Student: Here are a minibinder and its target, an MgsA AAA+ ATPase C-terminal domain-containing protein from candidate phyla bacteria. How does the starting design sit?

Target: MPRTTSGARITSAPPPTNPFCPRSWREGSIIKSTEASNIDAALYYLARMVEAGEDPLFIARRMVIFASEDIGMAQPTALVVANDVFRACEIIGYPECQLNLAHGTVYLAGCKKDRSSTNAFGEAMADVKKYGNLPIPLHLRNAPTKLMKDLGYAKDYKWSKDYVGPTTDKSLLPEELEGRKYYKKH

Starting design: RRALREIAEAIGDFILRLAFFLASGDDYDSYDDSSDDFGALVRRSSREELMEILELAMDIYEEYRRELR

Folding the sequences together gives this model.
Amino acid sequence: MPRTTSGARITSAPPPTNPFCPRSWREGSIIKSTEASNIDAALYYLARMVEAGEDPLFIARRMVIFASEDIGMAQPTALVVANDVFRACEIIGYPECQLNLAHGTVYLAGCKKDRSSTNAFGEAMADVKKYGNLPIPLHLRNAPTKLMKDLGYAKDYKWSKDYVGPTTDKSLLPEELEGRKYYKKH
Amino acid sequence: RRALREIAEAIGDFILRLAFFLASGDDYDSYDDSSDDFGALVRRSSREELMEILELAMDIYEEYRRELR
């Protein structure tokens, strides 16, 4: 008696024809040779949302979120561009803000993606919820207190004498989270 | 009416996210599916299946937008 899912094995149906997609998308082989055809698809669906009467600020807000969530550190300027698109849409409105949306779409669609900051924050938030508020390590509490006294202060502060440096092997995280790594740069 | 707007906005958000994902050409293997239905969809679907889903979502979205006019 076979235990495989028949749905997964039946998915060999011929490619669908879709009048809303460029022919190059459906044939696949042309798409793999140019990045520009992927951006064309993003512009096409943007145009359909605009024609459907969507609020340009709704679209621009999603661009801002996409710039941080999906692009992230791969291209940090994406967030700056997305916010300027939002601002332009706010000031200008339709029809001309369509140009700002198109500009942002081309830029964002062409960016490489890196979700590492979003994933790192999610893992850190999960630890906060699991362990509650943990005290900061004692070496961090003592260092700020010394520094604040010195800054309040004597001009003869001897920072290098008292400071061992951040090169110590001691974690900046609570002891319960020692060794935890959230941000995983590749 | 408010419910229709909220549904149209949710579909519109999905459309934008999926369109940008597909436009990248990258195989977003770093997607975390722990609490994100989008990540689970992307990891389990072929690009051709995602294109079909995008087209369907757009058709439904346009229908909801028509009702809001």

Tutor: Structures and outcomes here all come from prediction, with no assay behind them. The binder's helix 1 lays L16 on target M49, F58, I59 and R62, and F20 on target M63, F66, T105, L108 and A109. The following loop reaches target K113, R115 and N119. Helix 3 covers target Y45, R48 and M49, with binder Y61 and R65 meeting target E54.

Student: What does G12->A/R69->M do?

Tutor: Predicted affinity is about the same, so the starting design remains the current lead. In helix 1, A12 rests against target F58, which glycine only grazed. At the binder's tip, M69 loses arginine's hydrogen bond to the backbone of target E51. The pose shifts, and gains may offset losses.

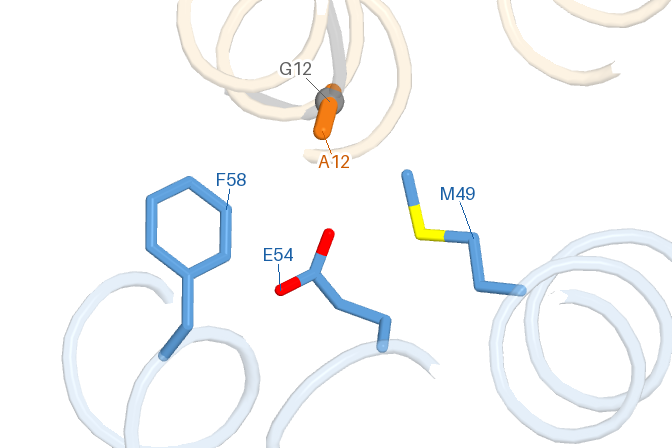
G12->A near target M49, E54 and F58, with the old side chain gray, the new one orange and target residues blue. Throughout, dashed lines are the polar contacts of just the one model drawn; only those that persist from model to model count as bonds in the text.

Student: And E9->I/Y61->N?

Tutor: That pair is far inferior by the score, and no reliable pose emerges. Binder E9 lay against target F58, while Y61 covered target M49 and A52 and hydrogen-bonded to E54. Asparagine lacks the ring's reach and surface, a plausible cause, though either mutation could be responsible.

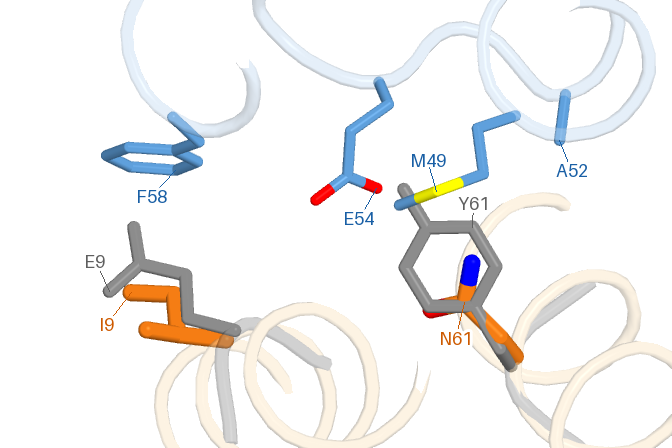
Y61->N and E9->I beside target M49, A52, E54 and F58.

Student: What about A23->S/Y61->E?

Tutor: It is predicted to bind much more weakly, again without a trustworthy pose. Binder A23, late in helix 1, sat against target N38 and A109. Serine adds polarity there, while glutamate at 61 removes the ring and could repel target E54.

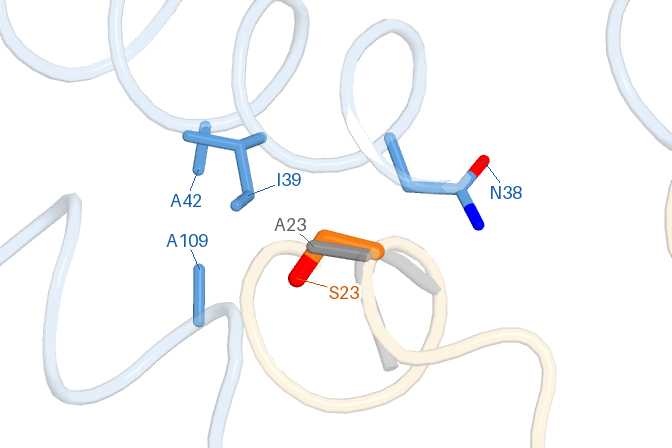
A23->S, laid onto the earlier pose, near target N38, I39, A42 and A109.

Student: In the loop, how does Y28->W/Y31->Q fare?

Tutor: The prediction is essentially unchanged, and neither mutation is kept. Binder Y28 leaned on target K113 and R115, and Y31 on R115. Now W28 just brushes target D70, and Q31 finds no stable partner. The pose moves and binder R47 hydrogen-bonds to target N38, which may compensate.

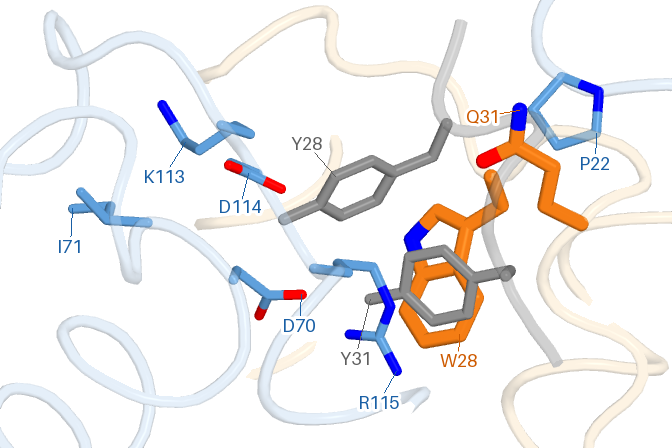
Y28->W and Y31->Q with target D70, K113, D114 and R115.

Student: What happens with E9->N/D59->Q?

Tutor: Predicted affinity is higher, and this becomes the current lead. Binder N9 has less contact with target F58 than glutamate had, and Q59 in helix 3 gives up a salt bridge to target R48. Both mutations remove a negative charge, but the contacts do not explain the gain.

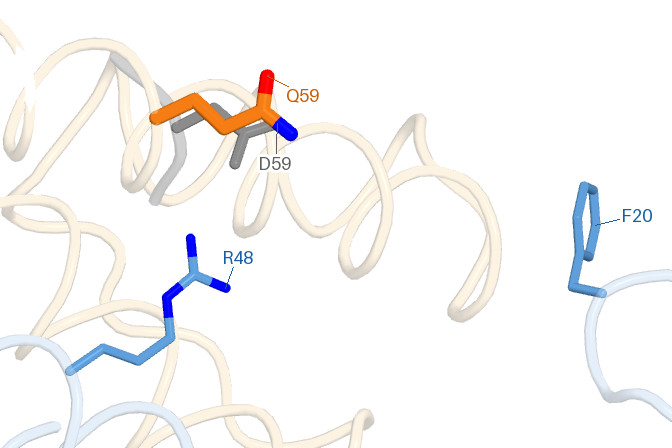
D59->Q with target F20 and R48.

Student: On that background, what of A23->G/M51->W?

Tutor: The pair is predicted to boost binding, so both carry forward. In the current lead, binder M51 only skimmed target A41 and Y45; tryptophan settles against both, and against N38. Its broad ring probably fills space that methionine left open. Binder G23, like alanine, touches target N38 and A109 lightly, and may let helix 1 sit closer. The credit cannot be divided.

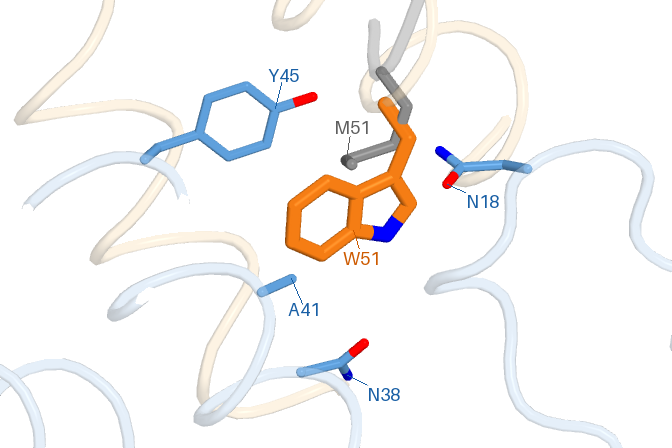
M51->W with target N18, N38, A41 and Y45.

Student: How about D13->Y/I15->K?

Tutor: Predicted affinity is far lower, with no dependable pose. Binder D13 lay against target F58 and R62 and formed a salt bridge with the arginine, which tyrosine cannot do. Binder I15 was at the edge of target M49, where lysine would put a charge near a nonpolar surface.

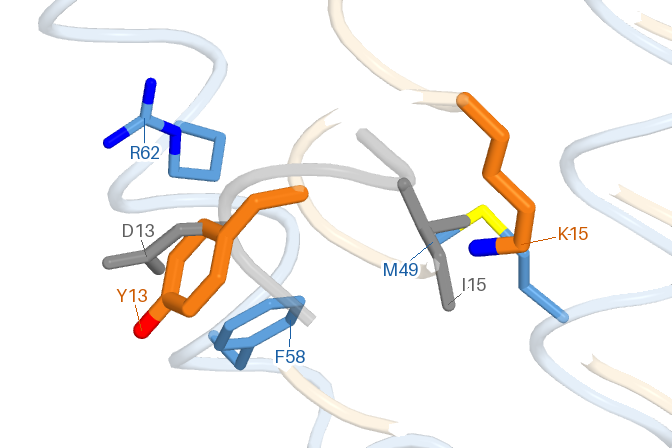
D13->Y and I15->K with target M49, F58 and R62.

Student: And R17->K/G23->L?

Tutor: This step is inferior by the score. Binder R17 rested on target F66 and paired with E69 and D70, although close to positive R115. Lysine loses those salt bridges and lies against target R62, another positive charge. Binder L23 presses on target N38, A42 and A109, and the pose shifts, perhaps to accommodate its bulk.

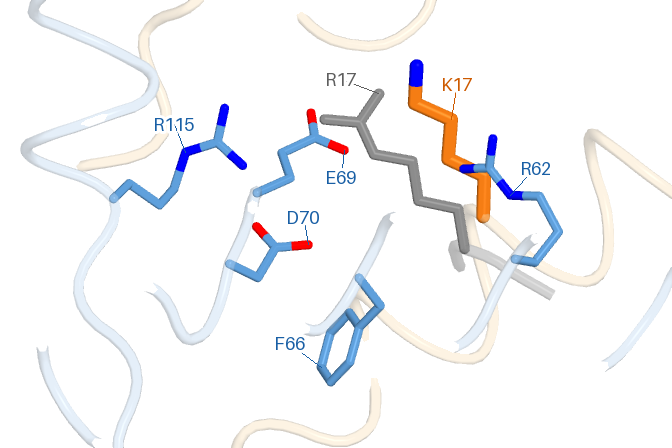
R17->K among target R62, F66, E69, D70 and R115.

Student: What does R17->D/F20->L give?

Tutor: It is predicted to bind more tightly and becomes the current lead. Binder D17 trades arginine's acidic partners for a salt bridge with target R62, despite lying near negative D70. Binder L20 keeps phenylalanine's contacts with target F66 and T105, lets go of M63, and adds L108 and A109, while its backbone hydrogen-bonds to K113. Binder D13 also pairs with target R61. Charge matching and a better-fitting hydrophobic side chain may both contribute.

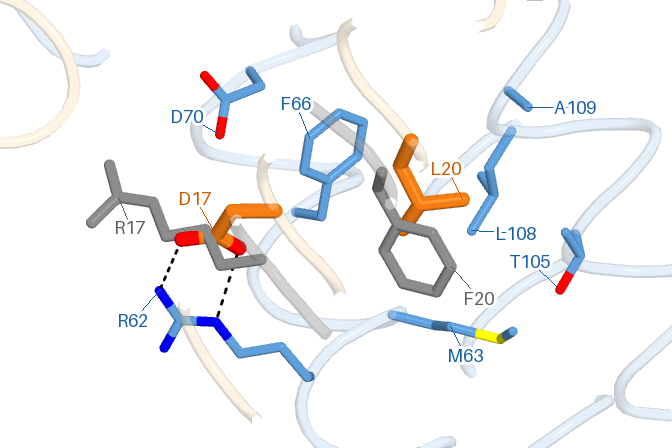
F20->L and R17->D with target R62, F66, D70, T105, L108 and A109.

Student: What about A8->K/S24->V?

Tutor: That is predicted to diminish binding sharply. Binder K8 gains a salt bridge with target E54, where alanine had no lasting contact. But S24, at the start of the binder's loop, hydrogen-bonded to target K113 and the backbone of C111. Valine keeps only the backbone bond to target A109 and leans on G110 and C111. Binder L20 and S30 lose contacts too, suggesting that the serine's hydroxyl helps position this stretch.

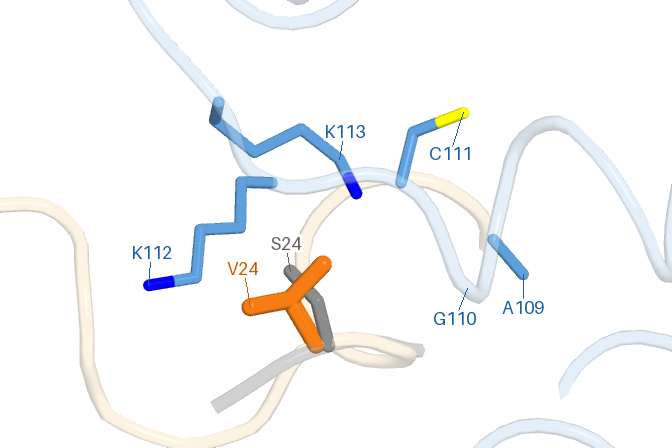
S24->V with target A109, G110, C111, K112 and K113.

Student: How does S30->A/Y61->V compare?

Tutor: It is far inferior by the score. Binder S30 nestled against target D114 and R115, with hydrogen bonds to the R115 backbone and to N119; alanine merely rests on target K113. Binder V61 loses tyrosine's contact with target M49 and its hydrogen bond to E54. Two separate patches suffer, so neither mutation takes the blame alone.

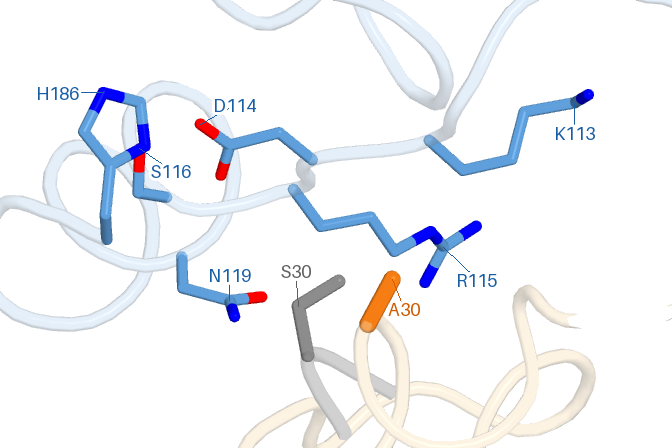
S30->A near target K113, D114, R115 and N119.

Student: And L20->F/S24->V?

Tutor: Predicted affinity is much lower. Binder F20 regains target M63 but gives up L108, A109 and the backbone bond to K113. Binder V24 again lacks serine's hydrogen bonds to target C111 and K113. The same valine accompanying different mutations in large losses casts suspicion on it, without isolating it.

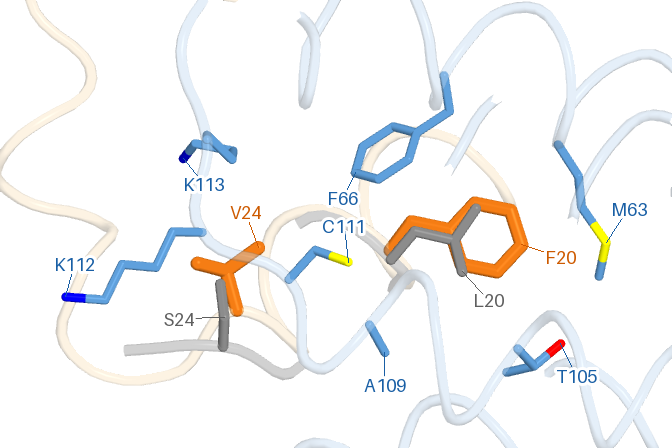
L20->F and S24->V with target M63, F66, T105, A109, C111 and K113.

Student: What comes of S30->D/M58->F?

Tutor: The design is predicted to bind far more weakly. In helix 3, F58 keeps methionine's contacts with target Y45 and R48 and adds M49. In the loop, D30 loses serine's hydrogen bonds and sits near negative target D114. Repulsion may unsettle this region, since binder L20 and S24 also lose their bonds to target K113.

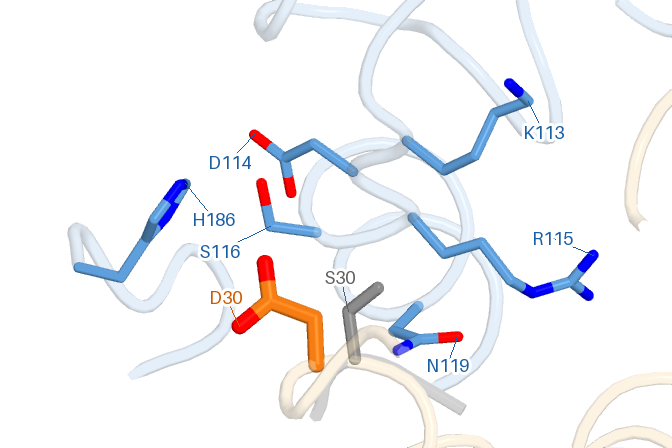
S30->D near target K113, D114, R115 and N119.

Student: What about G12->Y/E48->A?

Tutor: These are predicted to diminish binding greatly, and the pose becomes uncertain. Binder G12 lay just off target M49 and F58. Alanine was tolerated there earlier, but tyrosine may be too large. Binder E48, in helix 3, only grazed target R23 and W25, so its contacts offer little explanation.

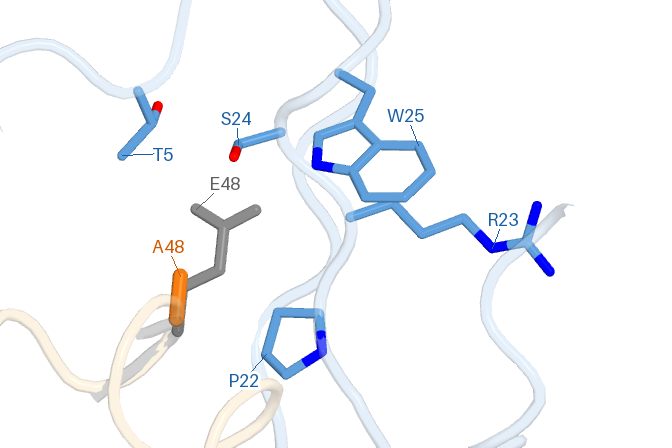
E48->A, laid onto the earlier pose, near target P22, R23 and W25.

Student: How does N9->K/Y61->V do?

Tutor: Predicted affinity is far lower. Binder K9 lies on target F58, as asparagine does in the current lead. Binder V61 has no stable contact in place of tyrosine's hold on target M49 and E54, and binder R65 loses its hydrogen bonds to the backbone of target A52 and G53. The tyrosine may brace this end of helix 3.

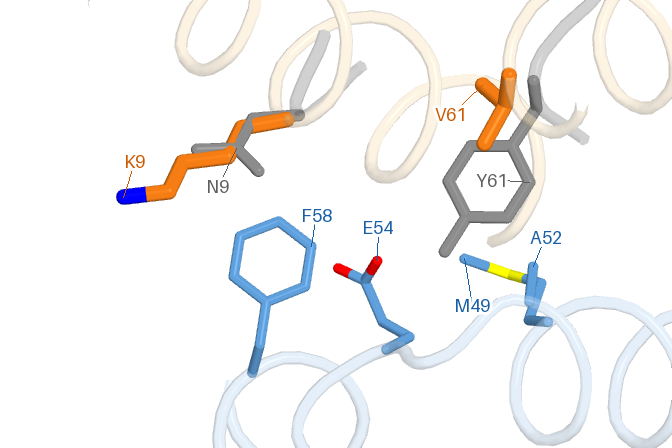
Y61->V and N9->K with target M49, A52, E54 and F58.

Student: And D13->H/Y61->S?

Tutor: By the score, it is markedly inferior. Binder H13 contacts target F58 and R62 but loses aspartate's salt bridge to R61. Binder S61 hardly reaches target E54, and binder R65 again loses its bond to target A52. Serine offers a hydroxyl, but apparently cannot deliver it where tyrosine does.

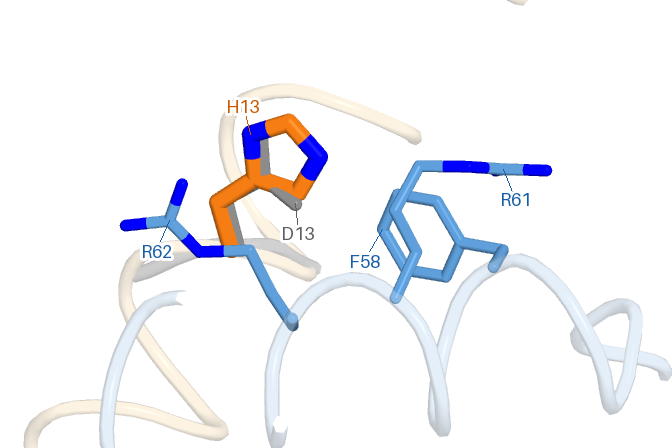
D13->H with target F58, R61 and R62.

Student: What does D13->E/G23->T do?

Tutor: It is predicted to bind much more weakly. Binder E13 keeps the charge, but pairs with target R62 instead of R61. Binder T23 pushes against target N38, A41 and A42, where glycine made only light contact nearby. The pose shifts, and binder L20 comes away from target T105 and A109. As with leucine at 23, added bulk may displace helix 1.

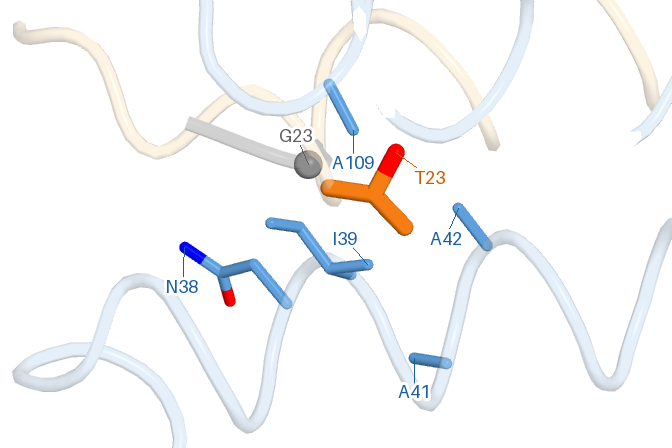
G23->T with target N38, I39, A41, A42 and A109.

Student: Which design is best overall?

Tutor: The one carrying E9->N/R17->D/F20->L/A23->G/M51->W/D59->Q. It is far superior to the start by the score, and its modelled interface is confident.

Final design: RRALREIANAIGDFILDLALFLGSGDDYDSYDDSSDDFGALVRRSSREELWEILELAMQIYEEYRRELR

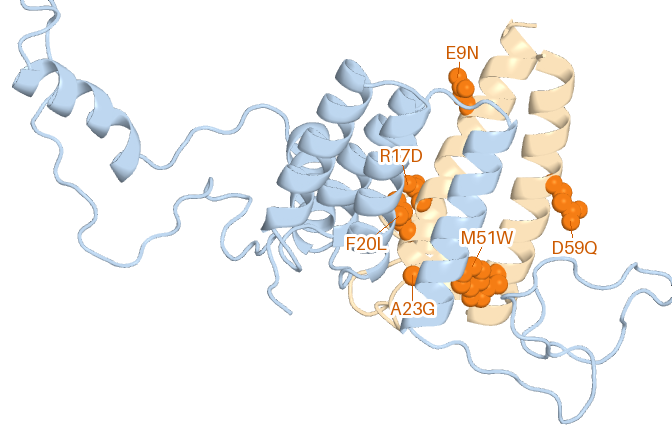
The final complex, with the target pale blue, the binder pale orange and side chains that differ from the start as orange spheres.

Student: So what does this target want from a binder?

Tutor: Mutations came in pairs, so individual preferences are inferences. On the binder's helix 1, the predictions favor leucine at 16 for target M49 and I59, leucine at 20 for target F66, T105, L108 and A109, and aspartates at 13 and 17 facing target R61 and R62. Positions 12 and 23 appear to need small residues.

In the binder's loop, they favor serines at 24 and 30, hydrogen-bonding along the target's stretch from A109 to N119. On helix 3, they favor tryptophan at 51 against target A41 and Y45, and tyrosine at 61 spanning target M49 and E54. Binder E55 and E62 pair with target R48, and binder R65 with target E54.

They argue against replacing binder Y61, since every design that did so fell far behind. They also disfavor bulk at binder 12 or 23, losing the loop's serine hydroxyls, and placing lysine beside target R62 or aspartate beside target D114.